Biochemist: A glutamate sits midway along a helical face of this target, within reach of all three heavy-chain CDR loops of our antibody Fv. The target is a DUF1090 domain-containing protein from Pectobacteriaceae: MKIHYLITAILLIFSGNVLAQTENTQGGCLQKEQDIQRQIDQARKHDNQQRVKGLERALTEVKSHCTDAGLAAKQQNKIADKRAEVSERQRELNESKQKGDPQKILKREQKLAEAEQELQALEKNK

The starting antibody, numbered sequentially along each chain, is: VH: EVQLVESGGGLVQPGGSLRLSCAASGFDIDVYRMHWVRQAPGQGLEWVAYIHDLVGFPSYADSVKGRFTISADTSKNTAYLQMNSLRAEDTAVYYCARFTPRIVKGGASYSADYWGQGTLVTVSS VL: DIQMTQSPSSLSASVGDRVTITCRASQSIYNYLAWYQQKPGKAPKLLIYSANTLQSGVPSRFSGSRSGTDFTLTISSLQPEDFATYYCQQEGSSYYGWTFGQGTKVEIK

Modelled complex:
């Protein structure tokens, strides 16, 4: 018997007062369900029945097919893709430095920094 | 939590060599620019080198080019500074630092948001 | 490449005083400047980045500003824990390099 997915009482996972929801803050499958439920609540508040229906289908799909292992693999793919982008921006910067145009160099440095920030954010949330 | 721990300092003769290590925890070093900054006794801070290990792209201050080599080992999450042909003027506390990009109007900036506690290198006869 | 000229080299001030430290770049570096605090025997600590942005956890009595190539660190009301040496650093990309000012030692009476 599992109680994890009941209602919004995610706070009552184990015993009557086990509220240490450390997993809830990490973006696992439970967090995806909670995010979709929040959007359903908002759509109902605004009487948007077509959006509610679409979101209820999405919630059912997540409950049926989401796994924490699958989400972790997706996150690793995002990180790998961003690492490749950082490498490409670095190569572009190196090429512009050979030409010596300060404006192009500064622009390429900005593009590299943007990719670095995005990678660092992904790394923090893994 | 982010931590940087330098090691490998010590006393060495002029012309000698030394390898410094910077062990990092709480982040992947290949994701950031890792820098070495040194401080001679009673003096200010001097930038030495950096590496962006994701593409293996090092850079050096003119005062150390050809003598120092920065590298990283991502499997150990550790950056290194190989120092060859040491001179008395290389005597300093050597810090490793993590530089973080910030997007600003018209470009980007990089500043050291985390530092190790330093390791002392003394080059003396 | 870029010289960072910091002034004064030292100063003495009383608790509660407004303290101003200046750093001048030898050419335009836009807002690419950081300020660090270093206490004896300790590693530097980042105070301000991008000329005027306060690092998380740094007291609001610290502020930074820019006018052209002149950068200013201000401590609005000096506290006993603020005695330290302060360094500016140009935060340039790989194009500008990374250079530090010579430092300003702040002594509290």
């Amino acid at each position: 018997m599992k109680i994890h997915y009941l209602i919004t009482a995610i706070l009552l996972i184990f015993s009557g007062n086990v509220l240490a929801q450390t997993e809830n803050t990490q973006g696992g499958c439970l967090q995806k369900e909670q995010d979709i439920q929040r959007q359903i609540d908002q759509a109902r508040k605004h009487d948007n029945q077509q959006r509610v229906k679409g979101l209820e289908r999405a919630l059912t799909e997540v409950k049926s097919h989401c796994t924490d292992a699958g989400l972790a693999a997706k996150q690793q793919n995002k990180i790998a893709d961003k690492r490749a982008e950082v490498s490409e921006r670095q190569r572009e910067l190196n090429e512009s430095k050979q030409k010596g145009d300060p404006q192009k160099i500064l622009k390429r440095e900005q593009k590299l920094a943007e990719a670095e920030q995005e990678l660092q954010a992904l790394e923090k949330n893994k | 939590e982010v931590q940087l721990v330098e090691s490998g300092g010590g006393l060495v003769q002029p012309g000698g060599s030394l390898r410094l290590s910077c062990a990092a925890s709480g982040f992947d070093i290949d994701v950031y620019r890792m820098h070495w900054v040194r401080q001679a006794p009673g003096q200010g801070l001097e930038w030495v080198a950096y590496i962006h290990d994701l593409v293996g792209f090092p850079s050096y201050a003119d005062s150390v080019k050809g003598r120092f080599t920065i590298s990283a080992d991502t499997s150990k999450n550790t950056a290194y500074l190989q120092m060859n042909s040491l001179r008395a003027e290389d005597t300093a506390v050597y810090y490793c630092a993590r530089f973080t990009p910030r997007i600003v109007k018209g470009g980007a900036s990089y500043s050291a948001d985390y530092w190790g506690q330093g390791t002392l290198v003394t080059v003396s006869s | 490449d870029i010289q960072m000229t910091q002034s004064p080299s030292s100063l003495s001030a009383s608790v509660g005083d407004r303290v101003t430290i200046t750093c001048r770049a030898s050419q335009s570096i836009y807002n690419y400047l950081a300020w660090y605090q270093q206490k004896p025997g300790k590693a530097p600590k980042l105070l301000i980045y991008s000329a005027n942005t306060l690092q998380s956890g740094v007291p609001s009595r610290f502020s930074g500003s820019r006018s052209g190539t002149d950068f200013t660190l201000t401590i609005s009301s000096l506290q006993p824990e603020d005695f330290a040496t302060y360094y500016c650093q140009q935060e340039g990309s790989s194009y500008y390099g990374w250079t530090f000012g010579q430092g300003t030692k702040v002594e509290i009476k």

How does it sit?

Structural biologist: All structures and binding effects here are computed predictions, with nothing measured. That glutamate, target E116, meets heavy-chain R33, H52 and Y110. CDR-H2 lies on the helix carrying target R83 to N94, while light-chain CDR-L3 reaches target K97 to E109. Each trial is compared with the parent, the best design so far.

Biochemist: Trial 1 combines heavy-chain F to L at position 57 and P to M at 101 with light-chain Y to W at 95 and Y to L at 96. What happens?

Structural biologist: Predicted affinity decreases sharply. In the parent, heavy-chain F57 rests on target Q90 and N94, and P101 fits against A113, Q117 and Q120, its backbone hydrogen-bonding to Q117. The light-chain tyrosines cover target P102, I105 and L106. The variant has no reliable placement. Losing proline's rigidity may matter, but no mutation is isolated.

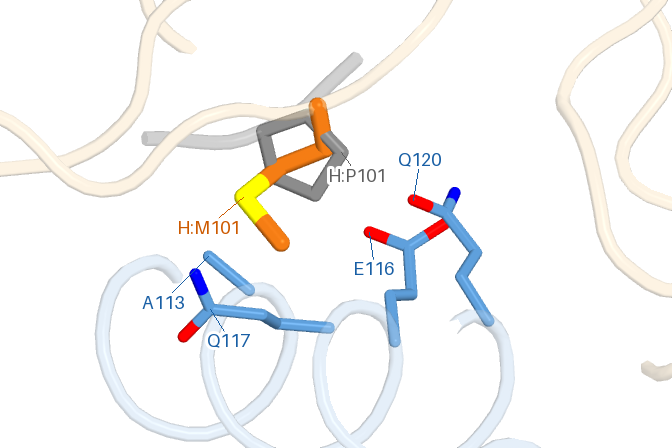
Heavy-chain P to M at position 101 near target A113, E116, Q117 and Q120, with the old side chain gray, the new orange and target residues blue. Each close-up shows one of several predicted models, with close polar atoms joined by dashes; the text counts only contacts that most of the models share.

Biochemist: And trial 2, heavy-chain G to R at position 107 with Y to L at 110?

Structural biologist: It brings a large decrease in predicted affinity. Heavy-chain G107 only grazes target Q110, but Y110 lies against E109 and E116 and hydrogen-bonds to E116. Leucine cannot supply that bond, a plausible cause, though the binding geometry is too uncertain to tell.

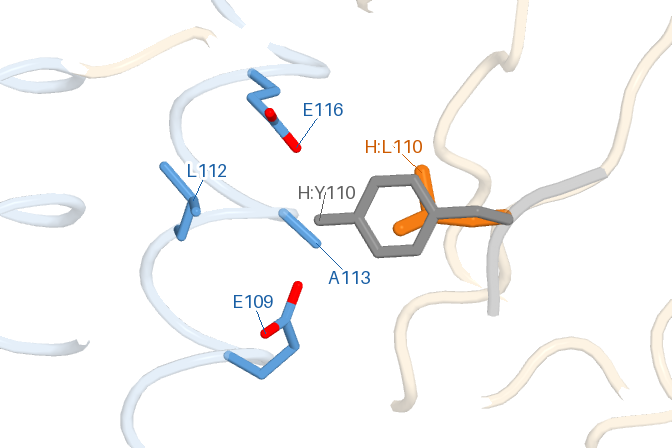
Heavy-chain Y to L at position 110, overlaid on the parent's pose, with target E109, L112, A113 and E116.

Biochemist: Trial 3 is heavy-chain V to A at position 104.

Structural biologist: Predicted affinity decreases steeply, and no dependable pose emerges. Heavy-chain V104 hardly reaches target Q110, so contacts don't explain this. Perhaps its branched side chain helps shape CDR-H3.

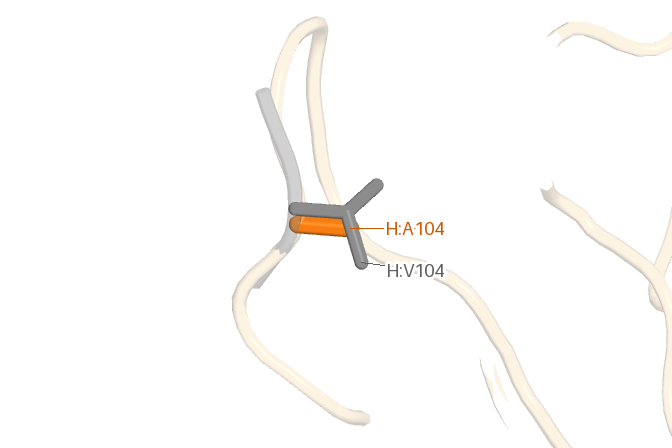
Heavy-chain V to A at position 104, overlaid on the parent's pose, with no target residue near enough to draw.

Biochemist: What about trial 4, light-chain S to N at position 94?

Structural biologist: Predicted affinity is essentially unchanged. The serine hydrogen-bonds to target K97 and E109, whereas asparagine just leans on K97, and heavy-chain F57 loses touch with target N94. Those bonds seem dispensable here, perhaps because water competes for them. The parent stays.

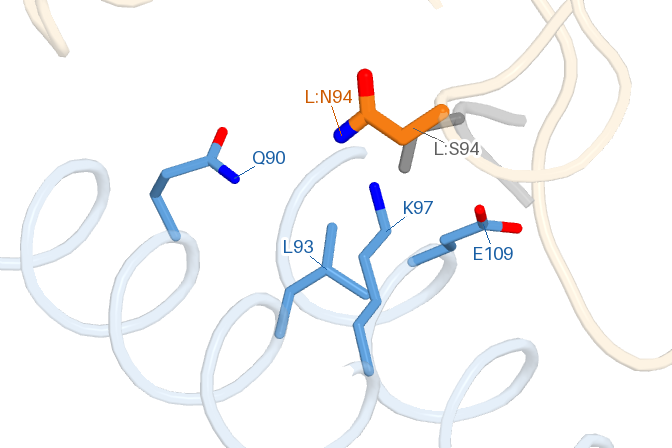
Light-chain S to N at position 94, with target Q90, L93, K97 and E109.

Biochemist: Trial 5 changes the heavy chain: R to T at position 33, H to Y at 52, V to T at 55 and T to V at 100.

Structural biologist: The decrease in predicted affinity is large, and the complex is poorly defined. In the parent, heavy-chain R33 forms salt bridges with target E109 and E116, H52 hydrogen-bonds to E116, V55 rests on S87 and Q90, and T100 brushes Q120. Removing the positive charge facing those glutamates is my suspect, though unproven.

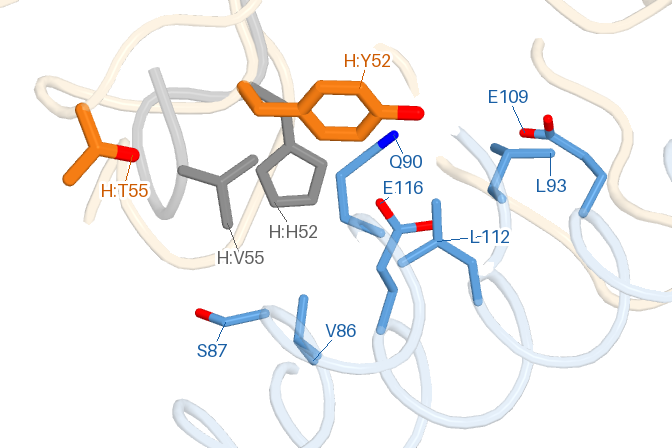
Heavy-chain H to Y at position 52 and V to T at 55, overlaid on the parent's pose, near target V86, S87, Q90 and E116.

Biochemist: How does trial 6 fare, with heavy-chain D to S at position 53, V to T at 55, F to D at 57 and G to F at 107?

Structural biologist: Predicted affinity increases, and these mutations become part of the parent. Heavy-chain T55 keeps target Q90 but lets go of S87. D57 also touches Q90 and hydrogen-bonds to N94, where phenylalanine only packed. Polar side chains may suit these amides, but the credit can't be divided. Heavy-chain position 53 makes no lasting contact either way, and 107 still just skims target Q110. The gain comes despite heavy-chain D30 nearing the like-charged target E123 and light-chain S94 losing its bond to target K97.

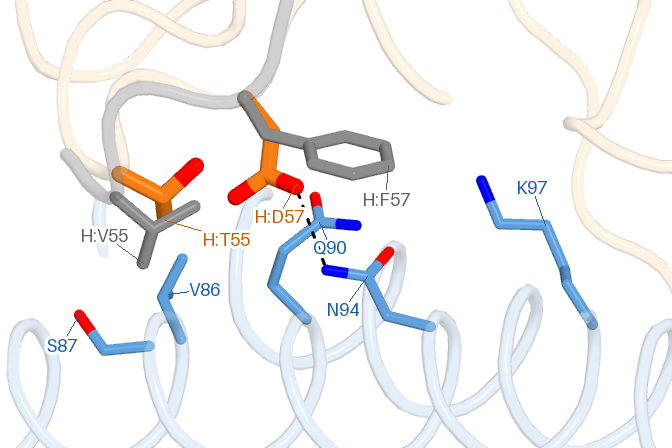
Heavy-chain V to T at position 55 and F to D at 57, near target S87, Q90, N94 and K97.

Biochemist: Trial 7 pairs heavy-chain L to F at position 54 and G to A at 106 with light-chain S to L at 94 and Y to H at 96.

Structural biologist: Here predicted affinity decreases. Heavy-chain F54 adds target L119 to leucine's contacts with R83 and V86, while position 106 remains marginal at Q110. Light-chain L94 trades hydrogen bonds to target E109 for packing on I105 and L106, and H96 gives up tyrosine's hold on L106. The added hydrophobic contact apparently fails to offset the losses.

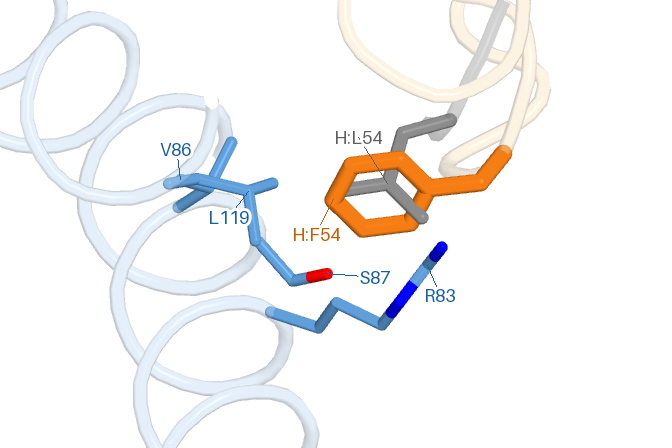
Heavy-chain L to F at position 54, with target R83, V86, S87 and L119.

Biochemist: Trial 8 takes heavy-chain H to Y at position 52 by itself.

Structural biologist: That increases predicted affinity, and it is carried forward. Like histidine, tyrosine hydrogen-bonds to target E116, but it also packs against E116 and V86. The longer side chain probably fills the space between the helices better. That is enough even though heavy-chain D57 loses target Q90 and N94, and V31 stops packing on Q120. So this mutation is unlikely to explain trial 5 alone.

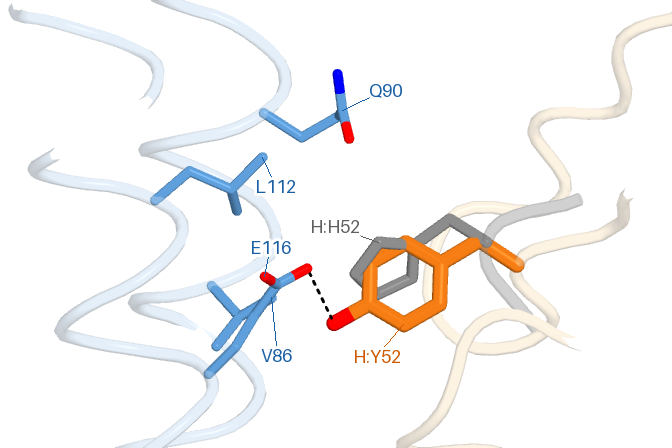
Heavy-chain H to Y at position 52, with target V86, Q90, L112 and E116.

Biochemist: And trial 9, heavy-chain D to N at position 28 with F to Y at 107?

Structural biologist: The pair gives an increase in predicted affinity and joins the parent. Heavy-chain D28 has a salt bridge to target K126 but sits close to the negative E123. Neutral asparagine gives up the bridge and instead touches and hydrogen-bonds to E123, presumably relieving repulsion. Heavy-chain Y107 settles on target L106, where phenylalanine has no stable partner. Either mutation could be responsible.

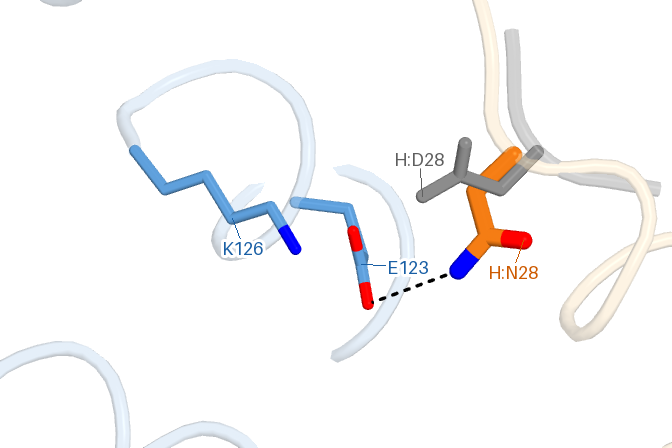
Heavy-chain D to N at position 28, with target E123 and K126.

Biochemist: Trial 10 has heavy-chain N to H at position 28, L to F at 54, I to F at 103 and Y to M at 110.

Structural biologist: Predicted affinity decreases greatly, with no trustworthy pose. The mutations disturb the parent's contacts from heavy-chain N28 to target E123, L54 to R83, V86 and S87, and I103 to A113, E114 and Q117. Methionine also lacks the hydroxyl that heavy-chain Y110 offers target E116. That echoes trial 2, though neither isolates it.

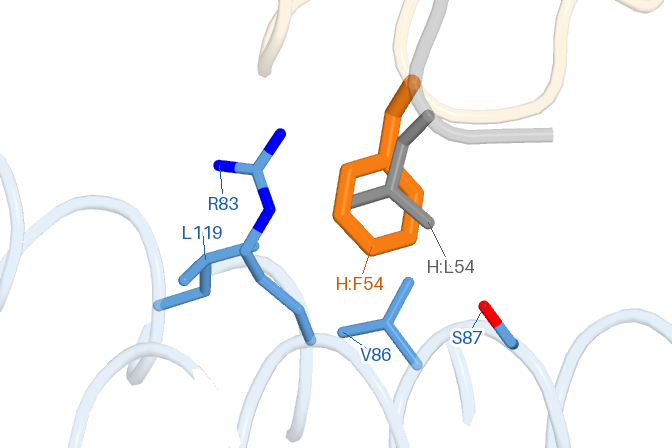
Heavy-chain L to F at position 54, shown beside target R83, V86, S87 and L119.

Biochemist: What comes of trial 11, heavy-chain V to F at position 31, R to M at 33, P to G at 101 and G to M at 106?

Structural biologist: A steep decrease in predicted affinity, and the antibody finds no convincing position. In the parent, heavy-chain V31 nestles against target L119 and E123 with a backbone bond to Q120, and G106 brushes L106 and Q110. Phenylalanine may crowd that space, methionine cannot keep heavy-chain R33's salt bridge to target E116, and glycine may loosen the loop where P101 meets target Q117. Any of these could contribute.

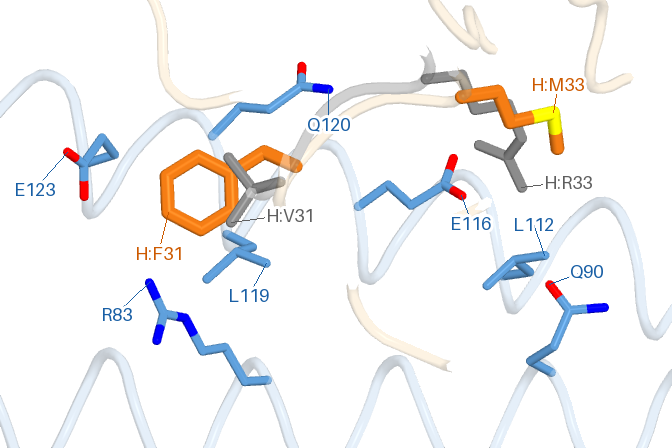
Heavy-chain V to F at position 31 and R to M at 33, near target E116, L119, Q120 and E123.

Biochemist: Trial 12 is heavy-chain K to I at position 105 with light-chain G to L at 92.

Structural biologist: With these, predicted affinity decreases. Heavy-chain position 105 stays clear of the target, while light-chain L92 reaches target L106, which glycine does not. However, heavy-chain Y52 loses its bond to target E116 while picking up V86, L54 leaves S87, and A108 leaves E109. The new packing may shift the antibody at the expense of more useful contacts.

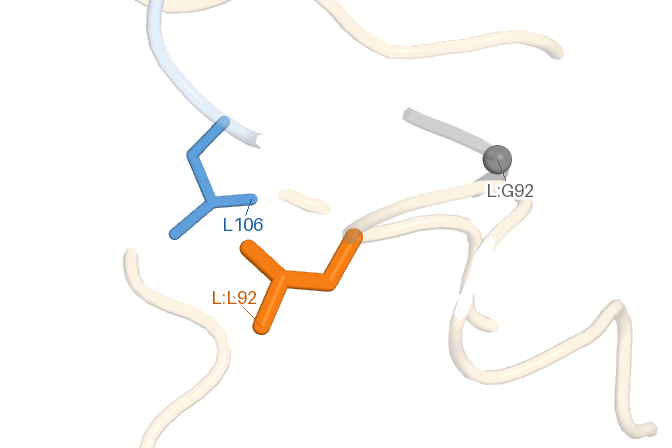
Light-chain G to L at position 92 beside target L106, with the parent overlaid on the new pose.

Biochemist: And heavy-chain I to V at position 103, in trial 13?

Structural biologist: Predicted affinity holds about steady, so isoleucine stays. Valine keeps target A113 and E114 and exchanges Q117 for Q110. Heavy-chain P101 gains target E116 and light-chain Y30 and Y32 gain L106, while light-chain S94 and Y95 stop packing on target K97 and I105. These shifts seem to cancel.

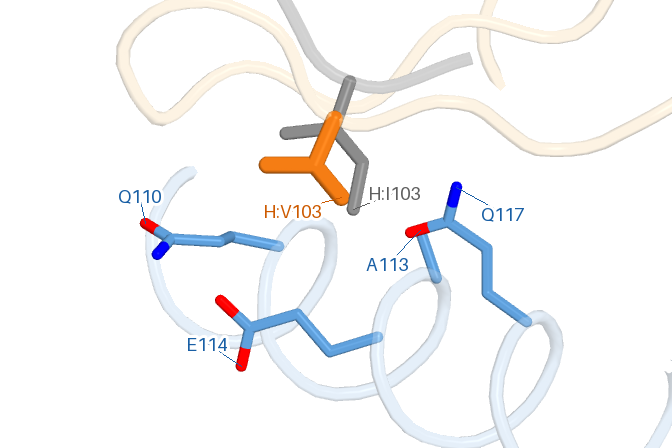
Heavy-chain I to V at position 103, with target Q110, A113, E114 and Q117.

Biochemist: Trial 14 combines heavy-chain Y to D at position 32 and light-chain S to P at 93.

Structural biologist: Predicted affinity decreases markedly, and the pose is unresolved. Heavy-chain Y32 lies on target Q120, and light-chain S93 scarcely meets target E109. Aspartate removes a ring and brings negative charge toward a glutamate-rich helix, while proline could distort CDR-L3. Their effects can't be separated.

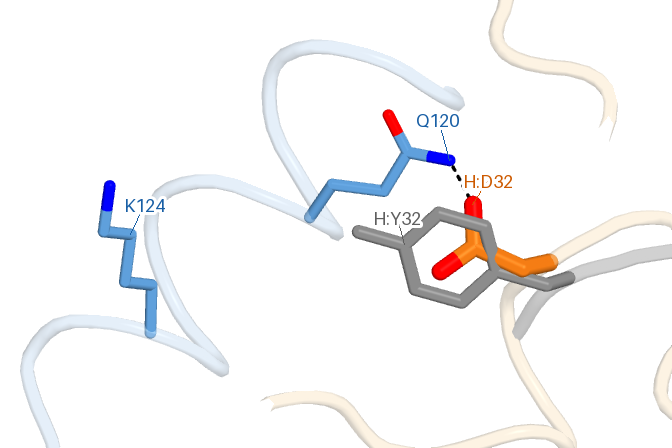
Heavy-chain Y to D at position 32, with target Q120 and K124.

Biochemist: Which design comes out best overall?

Structural biologist: The one from trial 9, carrying heavy-chain N28, Y52, S53, T55, D57 and Y107 with the original light chain. Its predicted affinity is far above the start's, though the modelled interface is only moderately certain: VH: EVQLVESGGGLVQPGGSLRLSCAASGFNIDVYRMHWVRQAPGQGLEWVAYIYSLTGDPSYADSVKGRFTISADTSKNTAYLQMNSLRAEDTAVYYCARFTPRIVKGYASYSADYWGQGTLVTVSS VL: DIQMTQSPSSLSASVGDRVTITCRASQSIYNYLAWYQQKPGKAPKLLIYSANTLQSGVPSRFSGSRSGTDFTLTISSLQPEDFATYYCQQEGSSYYGWTFGQGTKVEIK

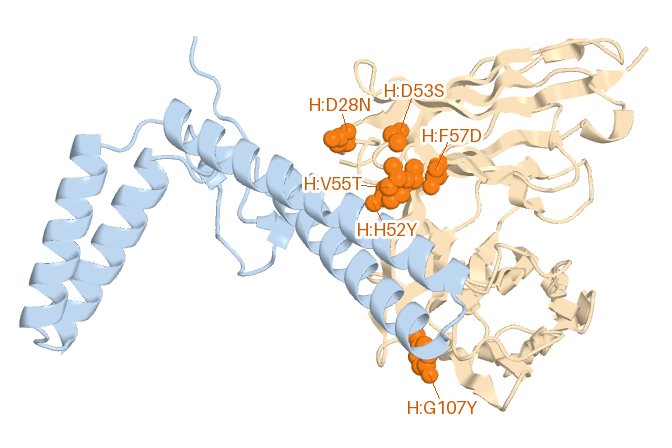
The final complex, target pale blue and antibody pale orange, with side chains that differ from the start as orange spheres.

Biochemist: So what does this target want?

Structural biologist: The predictions favor surrounding target E116 with a positive charge at heavy-chain 33 and hydrogen-bonding tyrosines at 52 and 110, with Y52 the only gain tested alone. Along that helix, they favor heavy-chain P101 and a branched aliphatic residue at 103 over target A113 to Q117, heavy-chain V31 and Y32 around target Q120, and a neutral amide at heavy-chain 28 facing target E123. On the other helix, heavy-chain D30 pairs with target R83, leucine at 54 covers V86, and a small polar residue at 55 meets Q90. Heavy-chain Y107 and light-chain Y95 cover target L106 and I105.

They argue against trimming heavy-chain V104 and, more tentatively, against removing the partners of target E116, placing acids by the target's glutamates, or adding hydrophobic bulk that costs existing hydrogen bonds.